# Designing a minibinder for a putative gamma-glutamylcyclotransferase

The target is a putative gamma-glutamylcyclotransferase from the Parcubacteria group.

Target sequence: MEKLFVYGTLKEPEIQKEAVGRVMGGVPDSLKGWRKTEIFIEGEDYPVIVPDEKGIVDGLLLEVSPEELKTLDDYETEYKRMGVVLESGNKAWVYVVLKLL

Starting binder: NRRENREAWRETVEPKLAHAEGASEAEIVELMEEMNAFLKAMLAAGDEEAYEKRRRTRRRFLRENGLIQ

All structures here, and the effect of every change on binding, are computational predictions rather than measurements.

## Helix 2 and the end of helix 3

Round 1. With the starting binder as the template, what does p.Asn65Tyr do at the end of helix 3?

Prediction: Computed binding goes down sharply. Binder Asn65 only grazes target Lys99, and with tyrosine the binder cannot be placed reliably. The ring may be too bulky here, though so faint an original contact explains little.

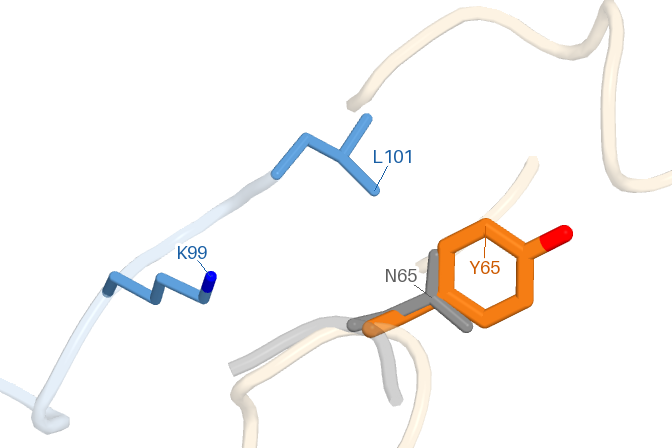
The p.Asn65Tyr change, with the old side chain in gray, the new one in orange, and target Lys99 and Leu101 in blue. The close-ups each come from a single predicted structure, whose polar contacts are dashed; the text counts only contacts that most of the models share.

Round 2. How does p.Val29Trp, in helix 2, affect the interface?

Prediction: The modelled interface deteriorates severely. Binder Val29 rests against target Val50, a pairing of small hydrophobic side chains. The tryptophan variant has no dependable placement, which suggests that a large indole does not fit.

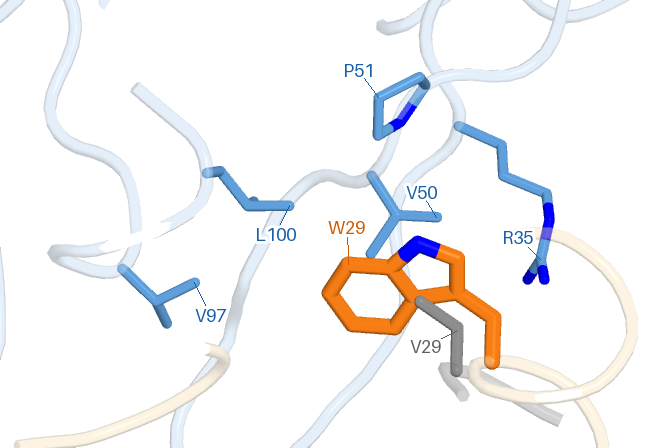
The p.Val29Trp change near target Arg35, Val50, Pro51, Val97 and Leu100.

Round 3. What follows from p.Asn36Val/p.Arg58Val/p.Glu64Met, spanning helices 2 and 3?

Prediction: The combination is predicted to diminish binding greatly. Binder Asn36 hydrogen-bonds to the backbone of target Glu38 and Phe40, binder Arg58 bonds to that of Phe40, and binder Glu64 merely brushes target Lys99. Valine side chains cannot make such bonds, a plausible reason why no clear binding mode remains, but no single change can be blamed.

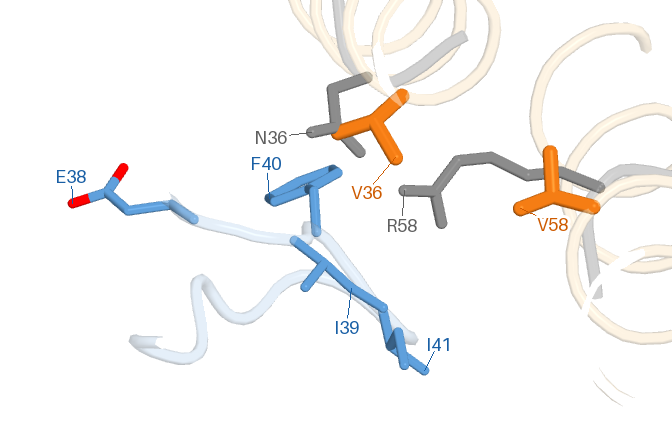
The p.Asn36Val/p.Arg58Val changes beside target Glu38, Ile39, Phe40 and Ile41.

Round 4. What is the effect of p.Met32Pro/p.Leu43Arg, both in helix 2?

Prediction: Computed binding falls steeply. In the template, Met32 lies against target Glu38 and Ile39, and Leu43 against target Phe40; the variant's position is uncertain. Proline could distort the helix, while arginine brings charge to a hydrophobic contact.

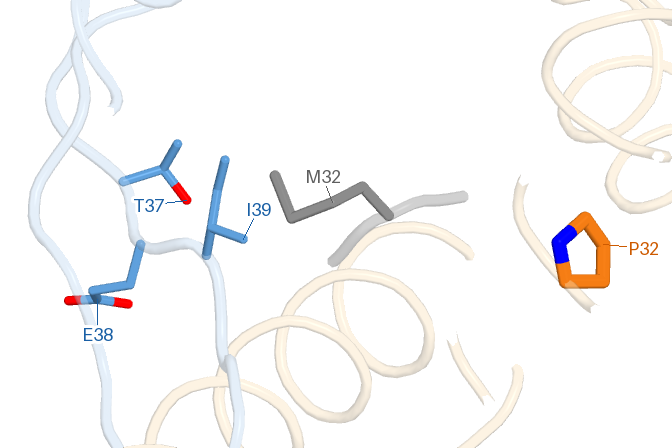
The p.Met32Pro change, overlaid on the template's pose, with target Thr37, Glu38 and Ile39.

Round 5. What about p.Met32Leu/p.Leu43Lys at the same positions?

Prediction: Computed binding goes down, though less than in round 4. Again, the contacts with target Glu38, Ile39 and Phe40 give way to an uncertain placement. Leucine suits a helix better than proline, perhaps softening the loss. Both variants also put a positive charge at binder position 43, so the causes cannot be separated.

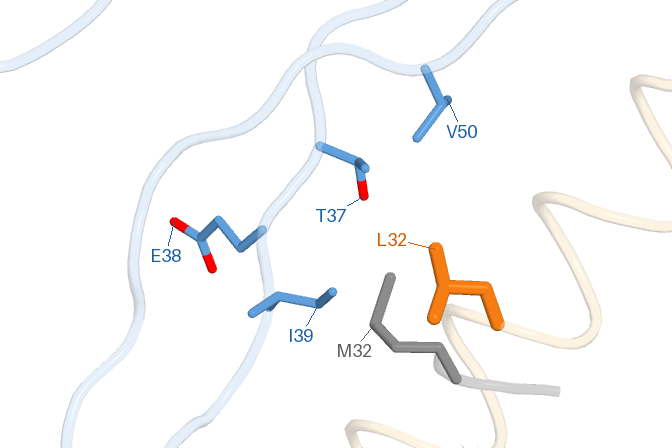
The p.Met32Leu change with target Thr37, Glu38, Ile39 and Val50.

Round 6. How does the binder fare with p.Glu64Asn/p.Asn65Gln in helix 3?

Prediction: The modelled interface deteriorates. Both original residues only skim target Lys99, yet the variant has no well-defined position. Removing a negative charge near that lysine might matter, but the contacts offer no firm explanation.

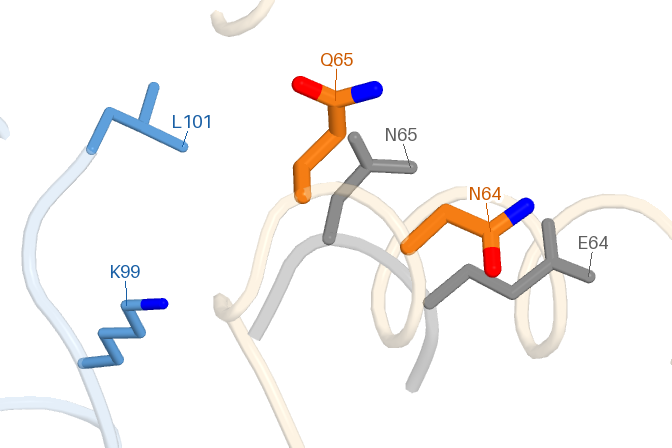
The p.Glu64Asn/p.Asn65Gln changes near target Lys99 and Leu101.

## The first half of helix 2 and the C-terminal tail

Round 7. What does p.Glu33Lys/p.Tyr51Phe/p.Ile68Val do across helix 2, helix 3 and the tail?

Prediction: It is predicted to diminish binding strongly. Binder Glu33 forms a salt bridge with target Arg35 and a hydrogen bond with target Thr37, whereas binder Tyr51 and Ile68 make only marginal contact. The variant cannot be positioned with confidence. Repulsion between the new lysine and Arg35 is a reasonable suspect, although the other changes may contribute.

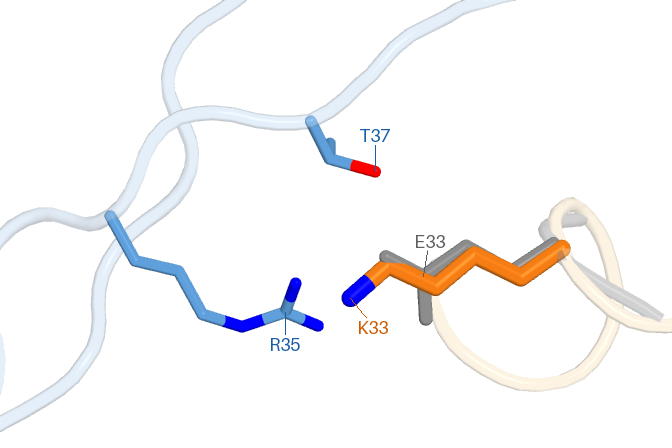
The p.Glu33Lys change, overlaid on the template's pose, with target Arg35 and Thr37.

Round 8. What happens with p.Glu33Pro/p.Gln69Arg, in helix 2 and at the tip of the tail?

Prediction: The modelled interface improves, and this variant becomes the template. Binder Gln69 hardly reaches target Thr77 and Glu78, but Arg69 lies against target Leu98, and their backbones share a hydrogen bond. Binder Pro33 gives up the bonds to target Arg35 and Thr37 and finds no lasting partner.

The binder also shifts. Its Glu25 leaves target Leu100 for Pro51 and the like-charged Asp52, its Val29 leaves target Val50, and its Gly66 loses a backbone bond to target Lys99. The new tail contact may outweigh these losses, but neither change is tested alone.

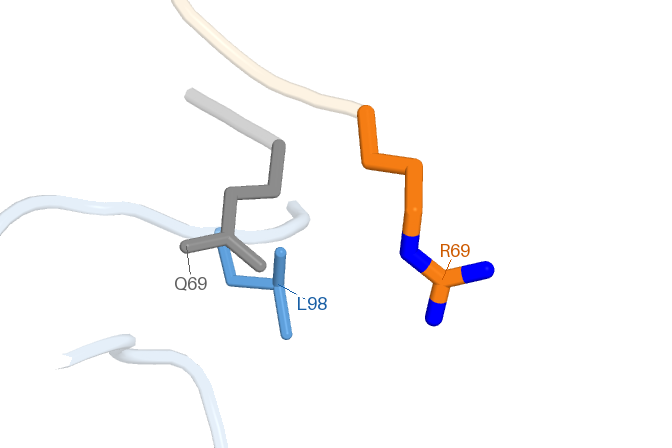
The p.Gln69Arg change beside target Leu98, with the old binder overlaid on the new pose.

Round 9. What results from p.Glu11Arg/p.Glu25Phe/p.Pro33Glu, in helices 1 and 2?

Prediction: These changes are predicted to boost binding, and all three carry forward. Binder Glu25 sits close to the negative charges of target Asp52 and Glu53, bonding to the latter's backbone. Phe25 instead nestles among target Val50, Pro51, Lys99 and Leu100, whose nonpolar surfaces suit a ring. The binder's restored Glu33 regains target Arg35 and Thr37, while its Arg11 makes no persistent contact.

As the pose shifts again, binder Val29, Met32 and Gly66 pick up contacts with target Val50, Glu38 and Lys99, respectively. Better packing and the recovered salt bridge may both help, in unknown shares.

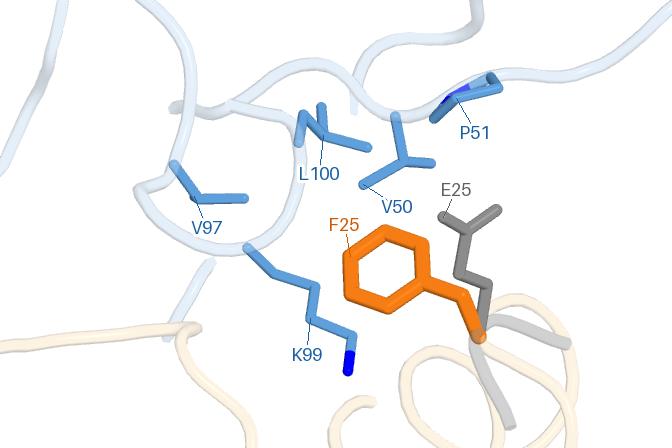
The p.Glu25Phe change among target Val50, Pro51, Lys99 and Leu100, with the old binder overlaid on the new pose.

Round 10. How does p.Phe25Trp, early in helix 2, compare with the template?

Prediction: Computed binding goes down. Binder Trp25 keeps target Pro51, Lys99 and Leu100 but trades Val50 for Val97, and binder Arg69 no longer rests on target Leu98. The larger ring seems to fit this patch less well, so Phe25 stays.

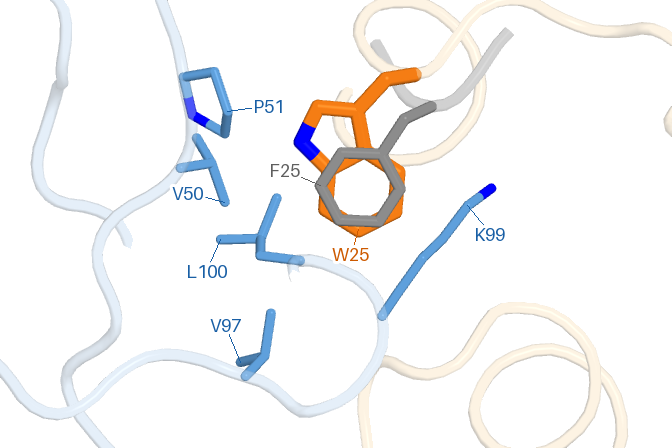
The p.Phe25Trp change among target Val50, Pro51, Val97, Lys99 and Leu100.

Round 11. What does p.Glu33Gly do in the middle of helix 2?

Prediction: The modelled interface deteriorates markedly. Glycine cannot reproduce the bonds to target Arg35 and Thr37, and no reliable complex emerges. Those bonds probably matter in this pose, and glycine may also loosen the helix. They are not indispensable everywhere, since the Pro33 design of round 8 does without them in a shifted pose.

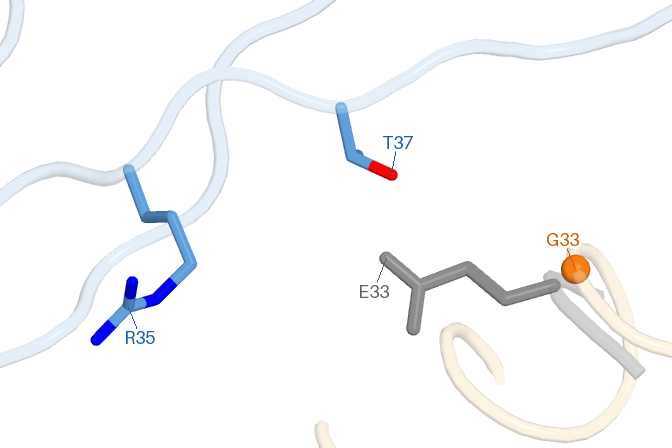
The p.Glu33Gly change opposite target Arg35 and Thr37.

## The faces toward target Ile39, Phe40 and their surroundings

Round 12. What is the outcome of p.Phe25Pro/p.Leu39Pro/p.Ile68Tyr, in helix 2 and the tail?

Prediction: Computed binding drops a long way. The template's Phe25 covers the patch around target Val50, its Leu39 meets target Phe40, and its Ile68 meets target Ile39 and Ile41. With all three altered, the binding mode is unresolved. Two prolines may disrupt helix 2, and tyrosine may crowd the tail.

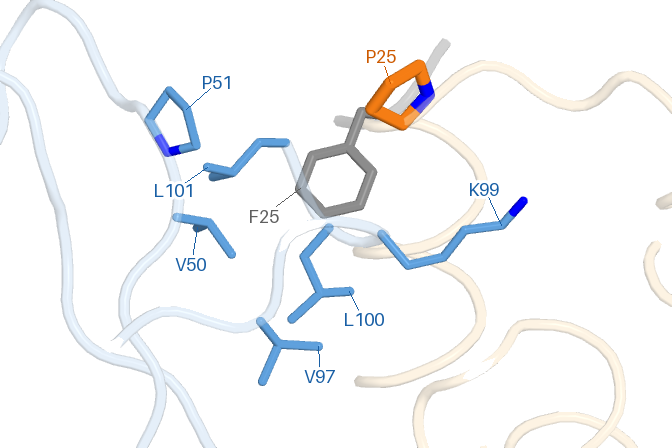
The p.Phe25Pro change near target Val50, Pro51, Lys99 and Leu100.

Round 13. How does p.Phe25Ile/p.Asn36His/p.Arg69Lys play out in the same two segments?

Prediction: The set is predicted to diminish binding substantially. It removes the ring facing target Val50 and the amide bonded to the backbone of target Glu38 and Phe40. It also replaces binder Arg69, which in this template bonds to the backbone of target Thr77 and touches Glu78 and Leu98. No trustworthy pose remains to show which loss matters most.

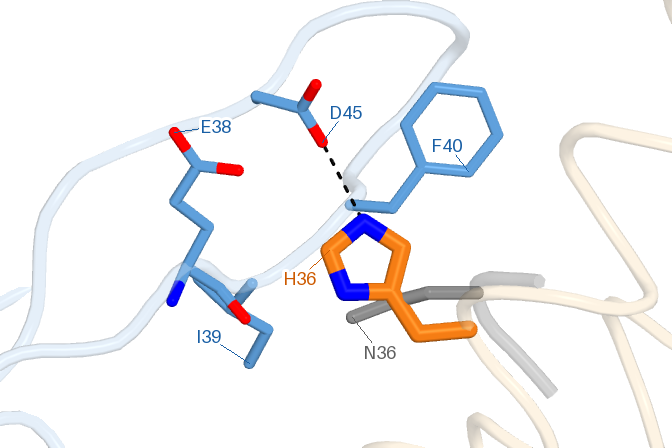
The p.Asn36His change with target Glu38, Ile39, Phe40 and Asp45.

Round 14. What comes of p.Val29Thr/p.Lys40Arg/p.Arg69Thr, again in helix 2 and the tail?

Prediction: The modelled interface deteriorates greatly. Binder Thr29 still meets target Val50, and binder Arg40 keeps the lysine's contacts with target Phe40 and Asp45 while adding a salt bridge to Glu38. Binder Thr69, however, loses target Thr77 and Leu98 and scarcely reaches Glu78.

Elsewhere, binder Tyr51 and Arg58 gain contacts, while Phe25 loses target Val50 and Met32 loses target Glu38. A looser tail is a possible cause, though not an isolated one. An added salt bridge evidently does not guarantee better predicted binding.

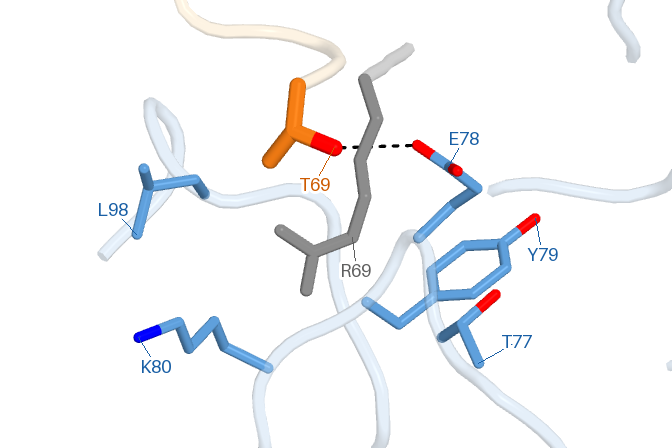
The p.Arg69Thr change near target Thr77, Glu78, Lys80 and Leu98.

Round 15. What is the effect of p.Tyr51Asn/p.Leu67Met, in helix 3 and the tail?

Prediction: Computed binding goes down heavily. Binder Tyr51 lightly brushes target Phe40, Glu42 and Gly43, as binder Leu67 does target Ile39 and Val97. Such slight contacts do not explain why the variant lacks a settled pose; these residues may help support the binder's own shape.

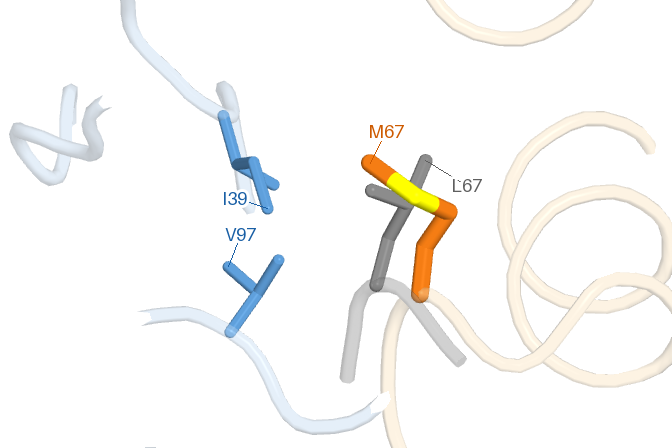
The p.Leu67Met change beside target Ile39 and Val97.

Round 16. How does p.Leu39Ser, in helix 2, affect the complex?

Prediction: Computed binding goes up, and the change is kept. Binder Ser39 touches target Phe40, as the leucine does. The gains lie elsewhere: binder Tyr51 hydrogen-bonds to the backbone of target Gly43, and binder Leu62 and Leu67 settle against target Ile39 and Val97, respectively. A smaller side chain, without the backbone constraint of proline, may let helix 3 and the tail sit closer.

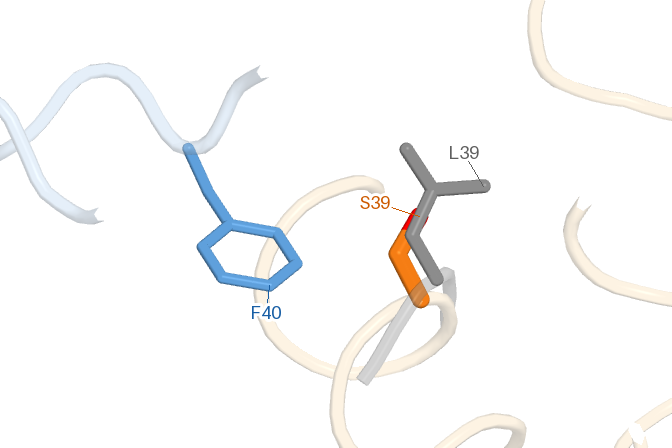
The p.Leu39Ser change next to target Phe40.

## The interface as a whole

The best design is that of round 16, which differs from the start by p.Glu11Arg/p.Glu25Phe/p.Leu39Ser/p.Gln69Arg. Its interface is modelled with confidence, and its predicted binding is far better than the starting binder's.

Final binder: NRRENREAWRRTVEPKLAHAEGASFAEIVELMEEMNAFSKAMLAAGDEEAYEKRRRTRRRFLRENGLIR

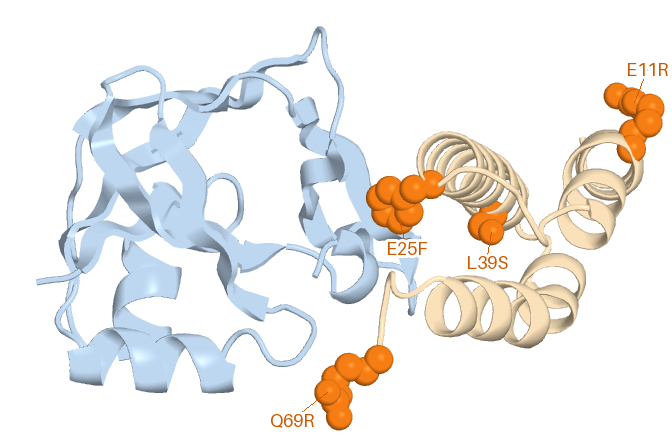
The final complex, with the target in pale blue, the binder in pale orange and the side chains that differ from the start as orange spheres.

The predictions favor a binder that lays helix 2 along the target strand from Arg35 to Ile41. On the binder, an acidic Glu33 pairs with target Arg35 and Thr37, and the Asn36 amide bonds to the strand's backbone. Nonpolar Met32 and Leu43 cover the stretch from target Glu38 to Phe40, with a small Ser39 alongside and a basic Lys40 reaching target Asp45. The patch around target Val50 appears to prefer phenylalanine at binder position 25 and a compact valine at 29.

From binder helix 3, Tyr51 bonds to target Gly43, Leu62 covers target Ile39, and Arg55 and Arg59 form salt bridges with target Glu42, although the last three positions are untested. In the binder's tail, Gly66 pairs with the backbone of target Leu98 and Lys99, Leu67 and Ile68 supply hydrophobic contact, and a long Arg69 reaches target Thr77, Glu78 and Leu98.

The predictions disfavor tryptophan at binder position 25 or 29, glycine at 33 and tyrosine at 65. Less certainly, because the evidence comes from combined changes, they argue against a positive charge at 33 or 43, proline at 25, 32 or 39, and replacing Asn36, Tyr51, Arg58 or Arg69.